User: The target is a DUF2218 domain-containing protein from Vogesella.

Its sequence: MIHYHALVATPHAGTYLFKLCKHFARKVPVEFDAQRGQVCFPYGNCVLESDAAGLRLRSSGESLAQVQQVMAVLDSHLALITRQAPLQIVWQPD

The starting minibinder: SLIDKEVEKLVDELAEAKKSGEITEDEALKIAAKFYLANGGKQRVLDELAKEFEKRKGVFDYDDEDDAAMSIIDEAQ

Here is the predicted structure of the unmutated complex.
Amino acid sequence: MIHYHALVATPHAGTYLFKLCKHFARKVPVEFDAQRGQVCFPYGNCVLESDAAGLRLRSSGESLAQVQQVMAVLDSHLALITRQAPLQIVWQPD
Amino acid sequence: SLIDKEVEKLVDELAEAKKSGEITEDEALKIAAKFYLANGGKQRVLDELAKEFEKRKGVFDYDDEDDAAMSIIDEAQ
Repeated sequence: MIHYHALVATPHAGTYLFKLCKHFARKVPVEFDAQRGQVCFPYGNCVLESDAAGLRLRSSGESLAQVQQVMAVLDSHLALITRQAPLQIVWQPD
Repeated sequence: SLIDKEVEKLVDELAEAKKSGEITEDEALKIAAKFYLANGGKQRVLDELAKEFEKRKGVFDYDDEDDAAMSIIDEAQ
């Protein structure tokens, strides 16, 4: 398993976690509460956590191409939610 | 603007077709995604589509504009 992570510094982490998890739950298996979510894509997983530092993201896949697909989906969806004041996810390998 | 009026007209037609049972919500979403792509995949068109879907909550089951926008992009892929 290949793992990448990011911290998106924002006071709105709880809101973003909720919007992302609720949206993805319409299409893929998701478990979430106010502080933590796990999204099970066909090609990999993403764990989301909200705390005082911001929105923490952990993406994983069996190949680089798969984890890159997970990251690309998170990038595009967060960009839509934050389009008025864009936030960039800076992914780092574990 | 002219595109805003086109979007409003399209989403009105989709809402009427859904209420009458001619199409499902998913079919309405696919038509909206095709419109978005036909107009160059522009953010402004996406925003206006999402806004018009959100105005019709009793017909379409989206939480807000962000949910509608993400749903349209998912169909456009």

Reply: The structures and the effects of each edit are inferred from computational predictions, not measured.

User: Give me a call on editing the binder from Q to F at position 43, D to M at position 63 and D to F at position 74: keep, cut or indifferent?

Reply: Cut; predicted binding is far worse than at the start. In the starting binder, D63 forms a salt bridge with target K22, D74 pairs with target K27 and hydrogen-bonds to H23 and H77, and Q43 grazes target L80 and R83. The variant cannot be placed reliably on the target. Removing acids that face lysines is a plausible cause, though no single edit can be blamed. The starting design remains the current lead.

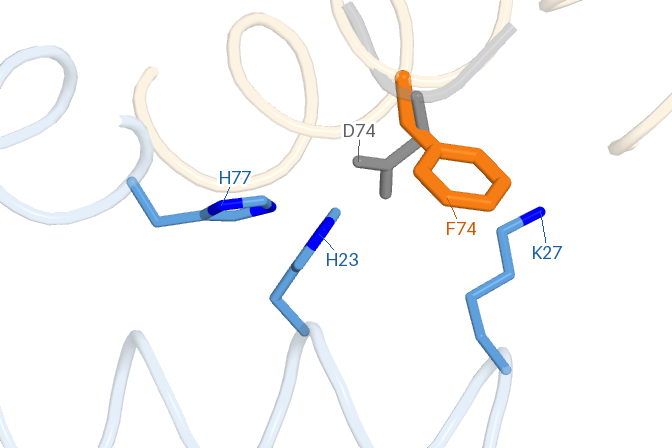
D to F at binder position 74, with the old side chain gray, the new one orange, and target H23, K27 and H77 blue. Dashes in these pictures mark polar contacts in a single prediction; only those that persist from model to model count as bonds in the text.

User: Does combining D to K at position 61, D to T at position 67 and D to Y at position 74 compromise binding relative to the current lead?

Reply: Yes, it is predicted to compromise it severely. Before the edits, binder D61 brushes target R26, D67 hydrogen-bonds to target H23, and D74 engages target H23, K27 and H77. Afterward, no dependable binding arrangement emerges. Stripping acids and adding a lysine probably suits this positively charged surface poorly.

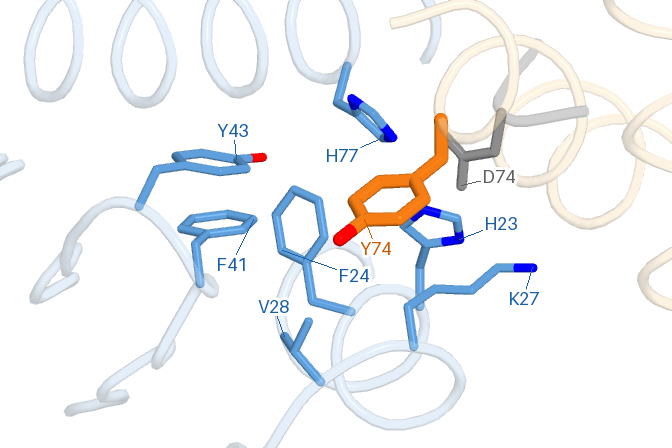
D to Y at binder position 74, with target residues including H23, K27 and H77.

User: Suppose the next step is E to R at position 48. What happens to binding?

Reply: Predicted binding stays about the same, so the edit is not adopted. This position in the binder's third helix makes no lasting target contact with either side chain, which may be why it tolerates a charge reversal.

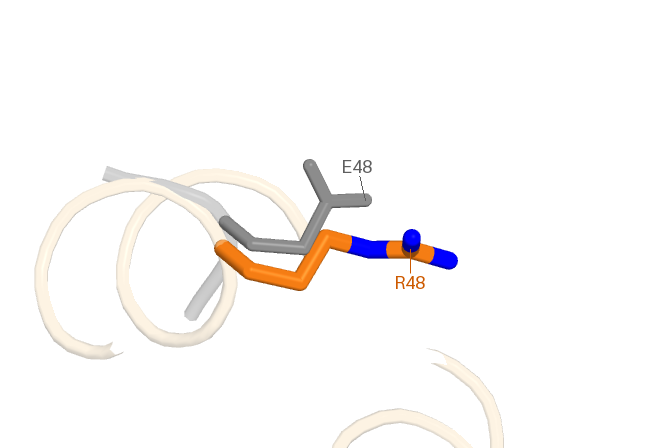
E to R at binder position 48, with no target residue near enough to be drawn.

User: Is binding better after D to N at position 74, or not?

Reply: Not better; it is computed to be far worse. On the binder's fourth helix, N74 keeps the hydrogen bonds to target H23 and H77 but loses the salt bridge and packing with K27. Asparagine is nearly the same shape as aspartate but neutral, so this step suggests that the negative charge itself matters.

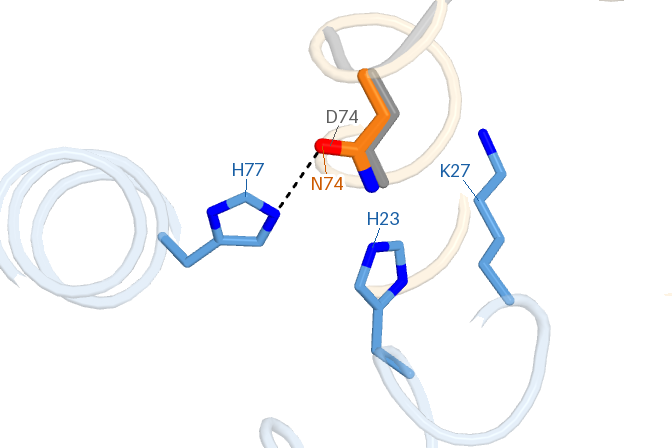
D to N at binder position 74, beside target H23, K27 and H77.

User: Is a variant with D to V at position 47, D to L at position 66 and A to P at position 69 expected to keep, gain or lose binding?

Reply: It is expected to lose a great deal. In the current lead, D47 and D66 both form salt bridges with target R83, D66 also pairs with target K19 and rests against I81, and A69 lightly touches target L80. The variant's placement is too uncertain to assign contacts. Lost charge pairs could be responsible, as could a proline disrupting the binder's fourth helix.

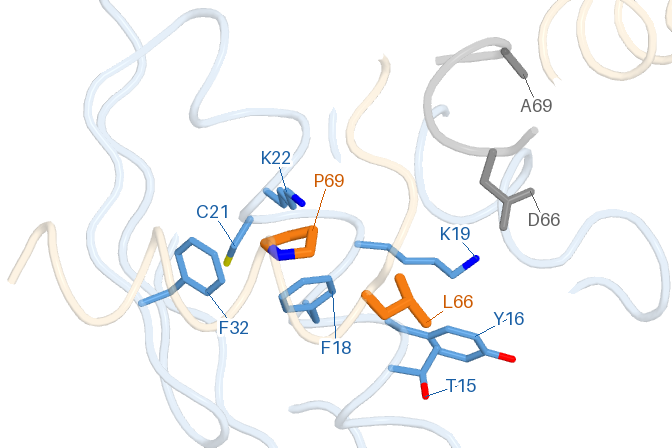
D to L at binder position 66 and A to P at position 69, laid onto the earlier design's pose, with target residues including F18, K19 and K22.

User: Keep, cut or indifferent on K to E at position 5, E to R at position 48 and E to M at position 75?

Reply: Keep; predicted binding improves, and this variant becomes the current lead. The positions lie in the binder's first, third and fourth helices, and none holds a steady target contact before or after, so the contacts do not explain the gain. R48 made little difference alone, which points to the other edits or to the combination.

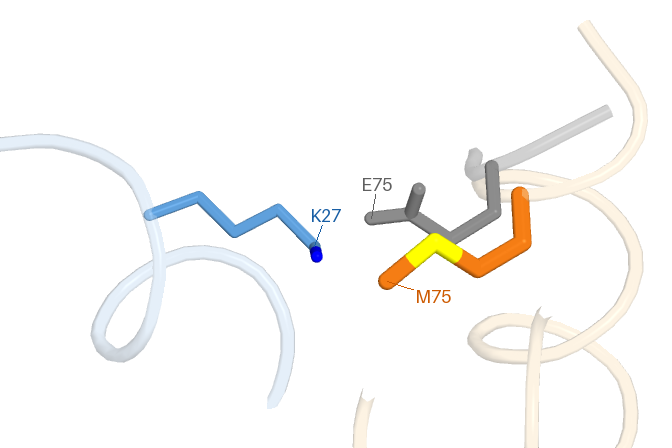
E to M at binder position 75, shown with target K27.

User: Does Q to M at position 43 compromise binding relative to the current lead?

Reply: Yes, modelled binding is weaker. Binder Q43, in the third helix, lies against target R83 in the current lead. Methionine keeps that contact and adds one with target L80, yet the added packing does not pay off. A polar amide may simply be a better neighbor for the arginine.

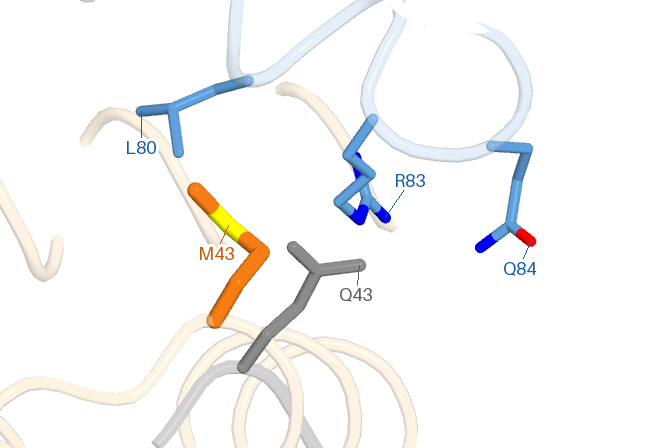
Q to M at binder position 43, with target L80, R83 and Q84.

User: What happens to binding if I introduce E to A at position 54?

Reply: Predicted binding increases, and A54 joins the current lead. Neither side chain has a persistent target contact, so the interface offers no direct explanation. Alanine favors helices and might steady the binder's third helix, but that is conjecture.

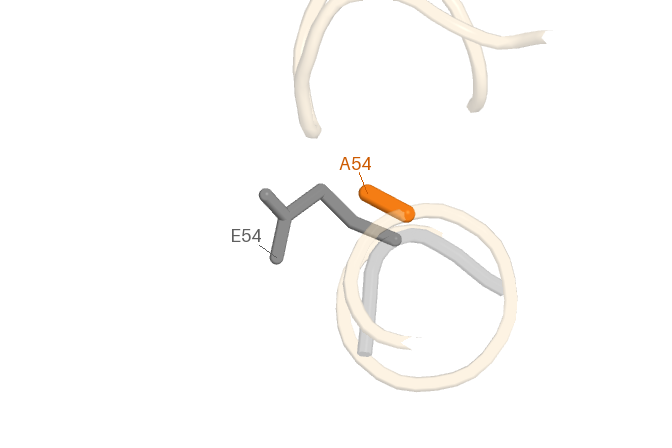
E to A at binder position 54, with no target residue close enough to show.

User: Is binding better after A to D at position 69, or not?

Reply: No, the prediction is much worse. Binder A69, in the fourth helix, only skims target L80 and R83. Aspartate gains a salt bridge with R83, and binder D47 picks up packing on that arginine, but binder D66 stops packing against target K19. A larger, charged group beside a leucine may cost more than the new pairing returns.

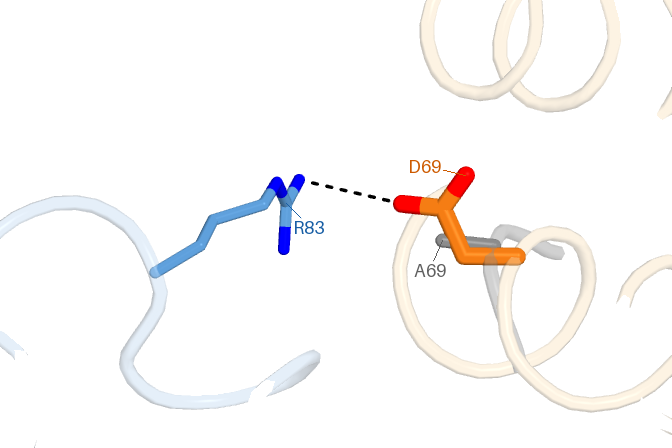
A to D at binder position 69, next to target R83.

User: With D to I at position 66, should the design keep, gain or lose binding?

Reply: It is expected to lose binding. Isoleucine preserves this fourth-helix position's contact with target I81 but gives up the salt bridges to K19 and R83. Elsewhere, binder E25, D26 and A69 gain contacts with target R26, K27 and L80, respectively, while binder Q43 lets go of target R83 and S71 of target R26. The gains apparently cannot replace an acid seated between two basic residues.

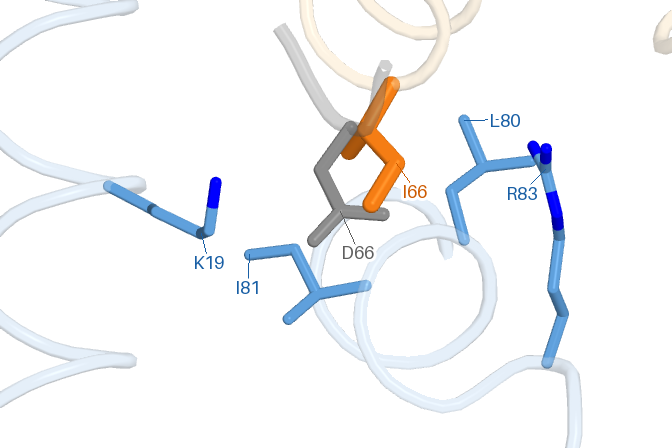
D to I at binder position 66, among target K19, L80, I81 and R83.

User: What is your call on D to E at position 47: keep, cut or indifferent?

Reply: Cut; computed binding worsens sharply. From the binder's third helix, D47 pairs with target R83 and hydrogen-bonds to Q84. Glutamate keeps the salt bridge and packs against R83 but loses Q84. Binder D66 also loses its packing on target K19, while binder D61 gains a backbone hydrogen bond to target R26. Since the charge is unchanged, the extra length is the likely problem.

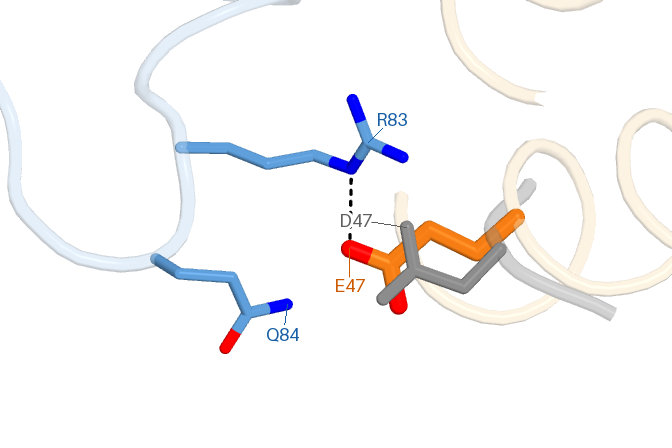
D to E at binder position 47, with target R83 and Q84.

User: Do D to Q at position 64, A to Q at position 69 and D to N at position 74 together compromise binding?

Reply: Yes, heavily, according to the prediction. In the current lead, loop residue D64 pairs with target K19, A69 sits at the edge of target L80 and R83, and D74 contacts target H23, K27 and H77. The variant has no trustworthy bound pose. N74 was very damaging alone and may be enough to explain this, leaving the other edits' effects unknown.

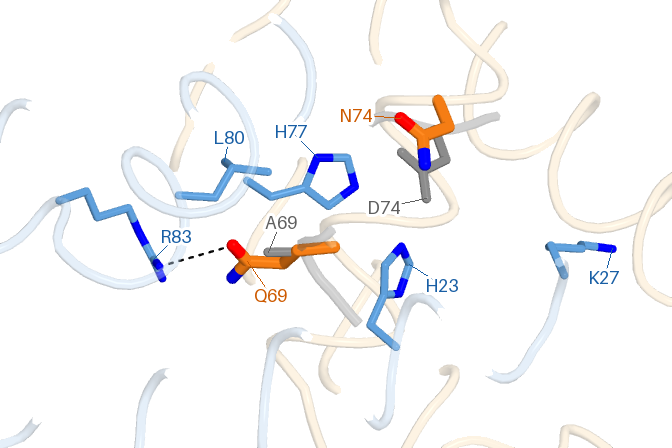
D to N at binder position 74 and A to Q at position 69, with target H23, K27, H77, L80 and R83.

User: Say I introduce D to L at position 66, D to R at position 67 and S to A at position 71. What happens?

Reply: Predicted binding drops steeply. In the current lead's fourth helix, D66 bridges target K19 and R83, D67 engages target H23 and R26, and S71 hydrogen-bonds to that same R26. It is unclear how the variant would sit on the target. The edits remove the groups behind those polar contacts, and the new arginine could repel target R26, but this step cannot separate the effects.

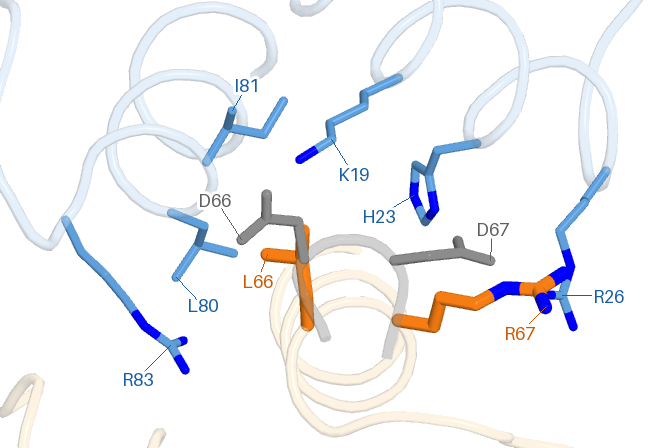
D to L at binder position 66 and D to R at position 67, with target residues including K19, H23, R26 and R83.

User: Is binding better after D to E at position 63, or not?

Reply: Better, yes, as modelled, and E63 is carried into the current lead. In this binder loop, aspartate packs against target K22 and forms a salt bridge with it. Glutamate loses the salt bridge but keeps the packing and reaches target F18. Its extra methylene plausibly helps by supplying reach and nonpolar surface near the aromatic ring.

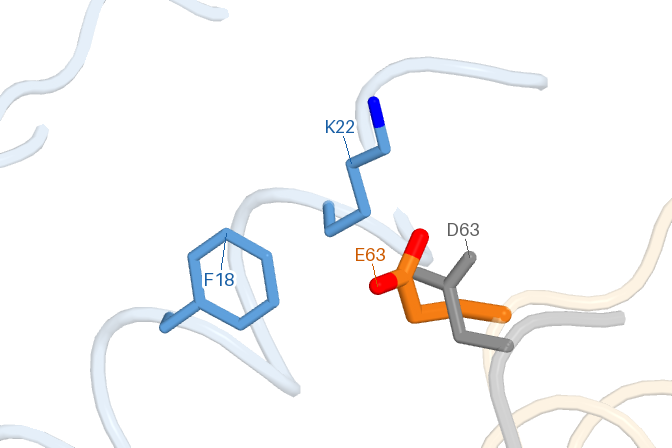
D to E at binder position 63, beside target F18 and K22.

User: Is M to F at position 70 likely to keep, gain or lose binding?

Reply: A large loss is predicted. Binder M70, in the fourth helix, nestles among target H23, H77, L80 and I81. Phenylalanine touches the same residues, but packing is lost between binder D66 and target K19, and between binder I73 and target L80. The rigid ring may prop the helix away where flexible methionine adapts.

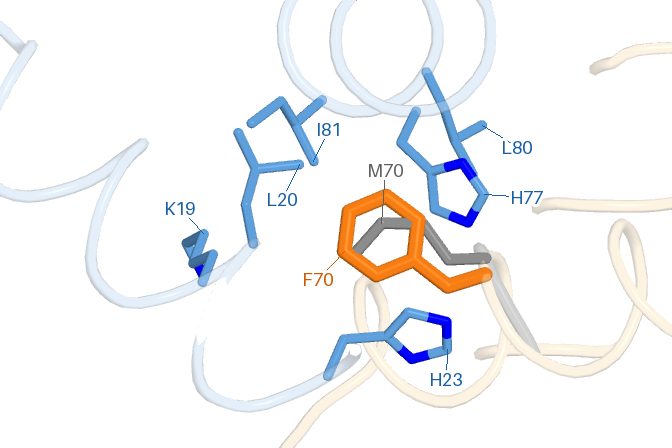
M to F at binder position 70, with target K19, L20, H23, H77, L80 and I81.

User: Give me a call on L to F at position 46, I to V at position 73 and D to Y at position 74.

Reply: Cut; modelled binding is far weaker. In the binder's third helix, F46 rests on target L80, which leucine only grazed, and V73 keeps isoleucine's contact with L80. However, Y74 holds none of aspartate's contacts with target H23, K27 and H77, and binder Q43 comes off target R83. Losing D74 is the likeliest cause, though it is not isolated here.

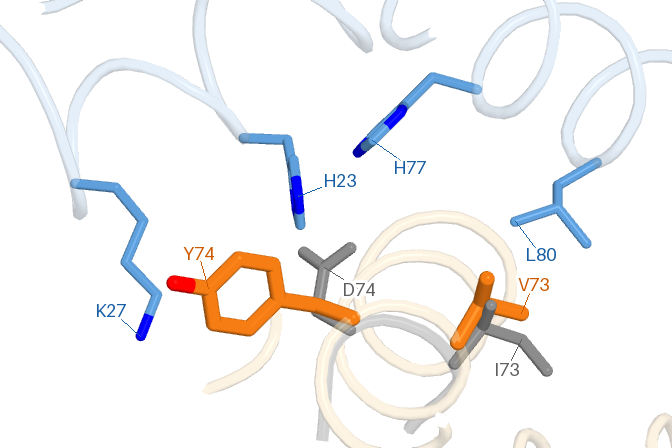
D to Y at binder position 74 and I to V at position 73, with target H23, K27, H77 and L80.

User: Does M to S at position 70 compromise binding relative to the current lead?

Reply: Yes, the computed loss is large. Serine still touches target H23 but no longer reaches H77, L80 or I81. A small polar side chain probably leaves this partly hydrophobic pocket underfilled.

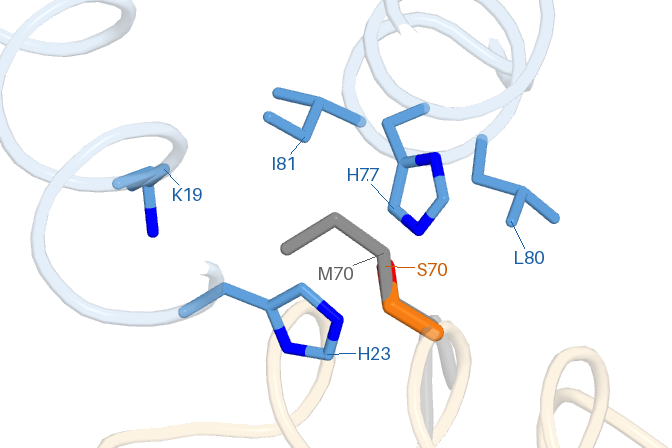
M to S at binder position 70, with target K19, H23, H77, L80 and I81.

User: And what happens with M to D at position 70?

Reply: Predicted binding decreases greatly. Aspartate hydrogen-bonds to target H23 and H77 and packs against them and L80, but loses I81. Burying a charge likely costs more than those bonds repay. Together with phenylalanine and serine, this suggests that the site needs length, flexibility and nonpolar character at once.

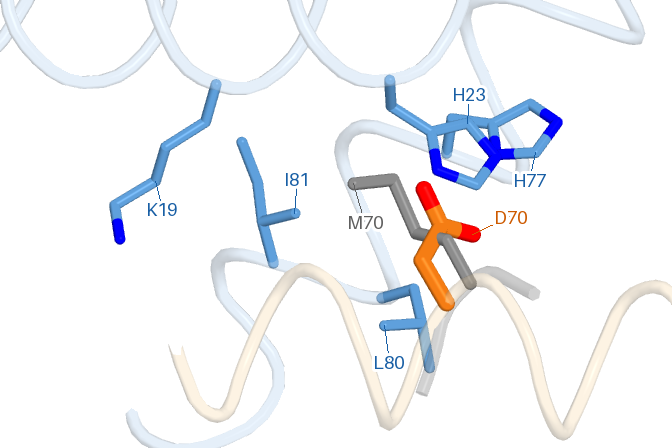
M to D at binder position 70, among target K19, H23, H77, L80 and I81.

User: Is binding better after D to E at position 67, or not?

Reply: No, it is predicted to be far worse. Binder D67 hydrogen-bonds to target H23 and forms a salt bridge with R26, whereas glutamate makes only glancing contact with them and with K22. Binder E63 gains a salt bridge to target K22 without rescuing the design. The longer acid seems unable to fit the spacing that aspartate matches.

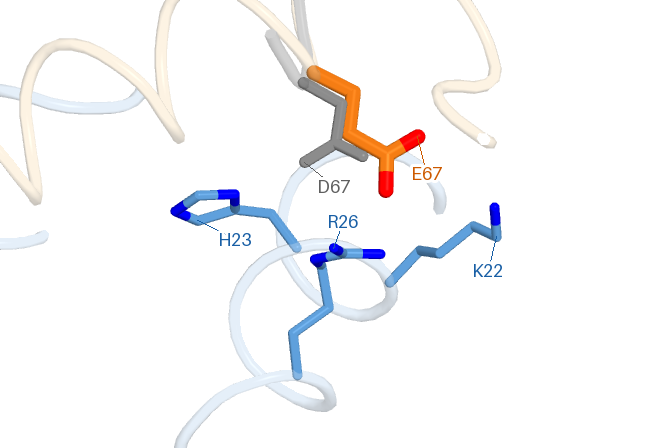
D to E at binder position 67, with target K22, H23 and R26.

User: Which design is best overall?

Reply: It combines K to E at position 5, E to R at position 48, E to A at position 54, D to E at position 63 and E to M at position 75. Its predicted binding is far better than the starting design's, and its interface is modelled with confidence.

Its sequence: SLIDEEVEKLVDELAEAKKSGEITEDEALKIAAKFYLANGGKQRVLDRLAKEFAKRKGVFDYEDEDDAAMSIIDMAQ

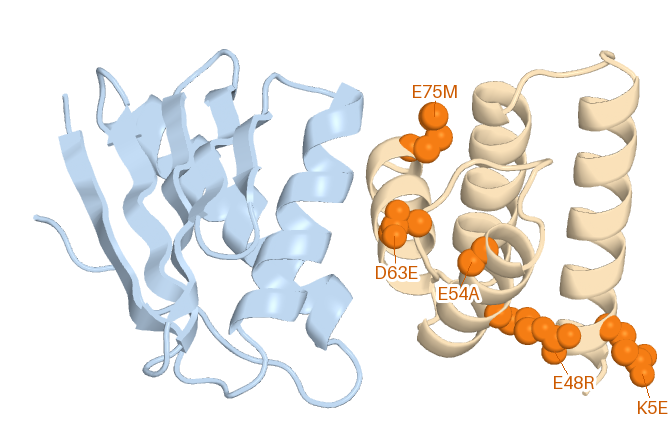
The whole final complex, with the target pale blue, the binder pale orange and the side chains that differ from the start as orange spheres.

User: What does this target want from a binder?

Reply: The predictions favor a small nonpolar center surrounded by precisely placed acids. At the center, binder M70 fits among target H23, H77, L80 and I81, with binder I73 also lying on L80. Around it, binder D74 engages target H23, H77 and K27, D67 engages target H23 and R26, D66 bridges target K19 and R83, and D47 holds target R83 and Q84. Glutamine is preferred to methionine at binder position 43, beside target R83.

In the binder's loop, the longer E63 is favored against target F18 and K22, while D64 pairs with target K19. Binder E25, D61 and Y62 contact target R26, although no step isolates their importance or that of D64.

The predictions argue against neutralizing binder D66 or D74, lengthening D47 or D67, putting an aspartate at position 69, or replacing M70 with an aromatic, small polar or acidic side chain. Positions without steady target contacts can also improve predicted binding, while at the interface an added contact or a conserved charge is no assurance of a good fit.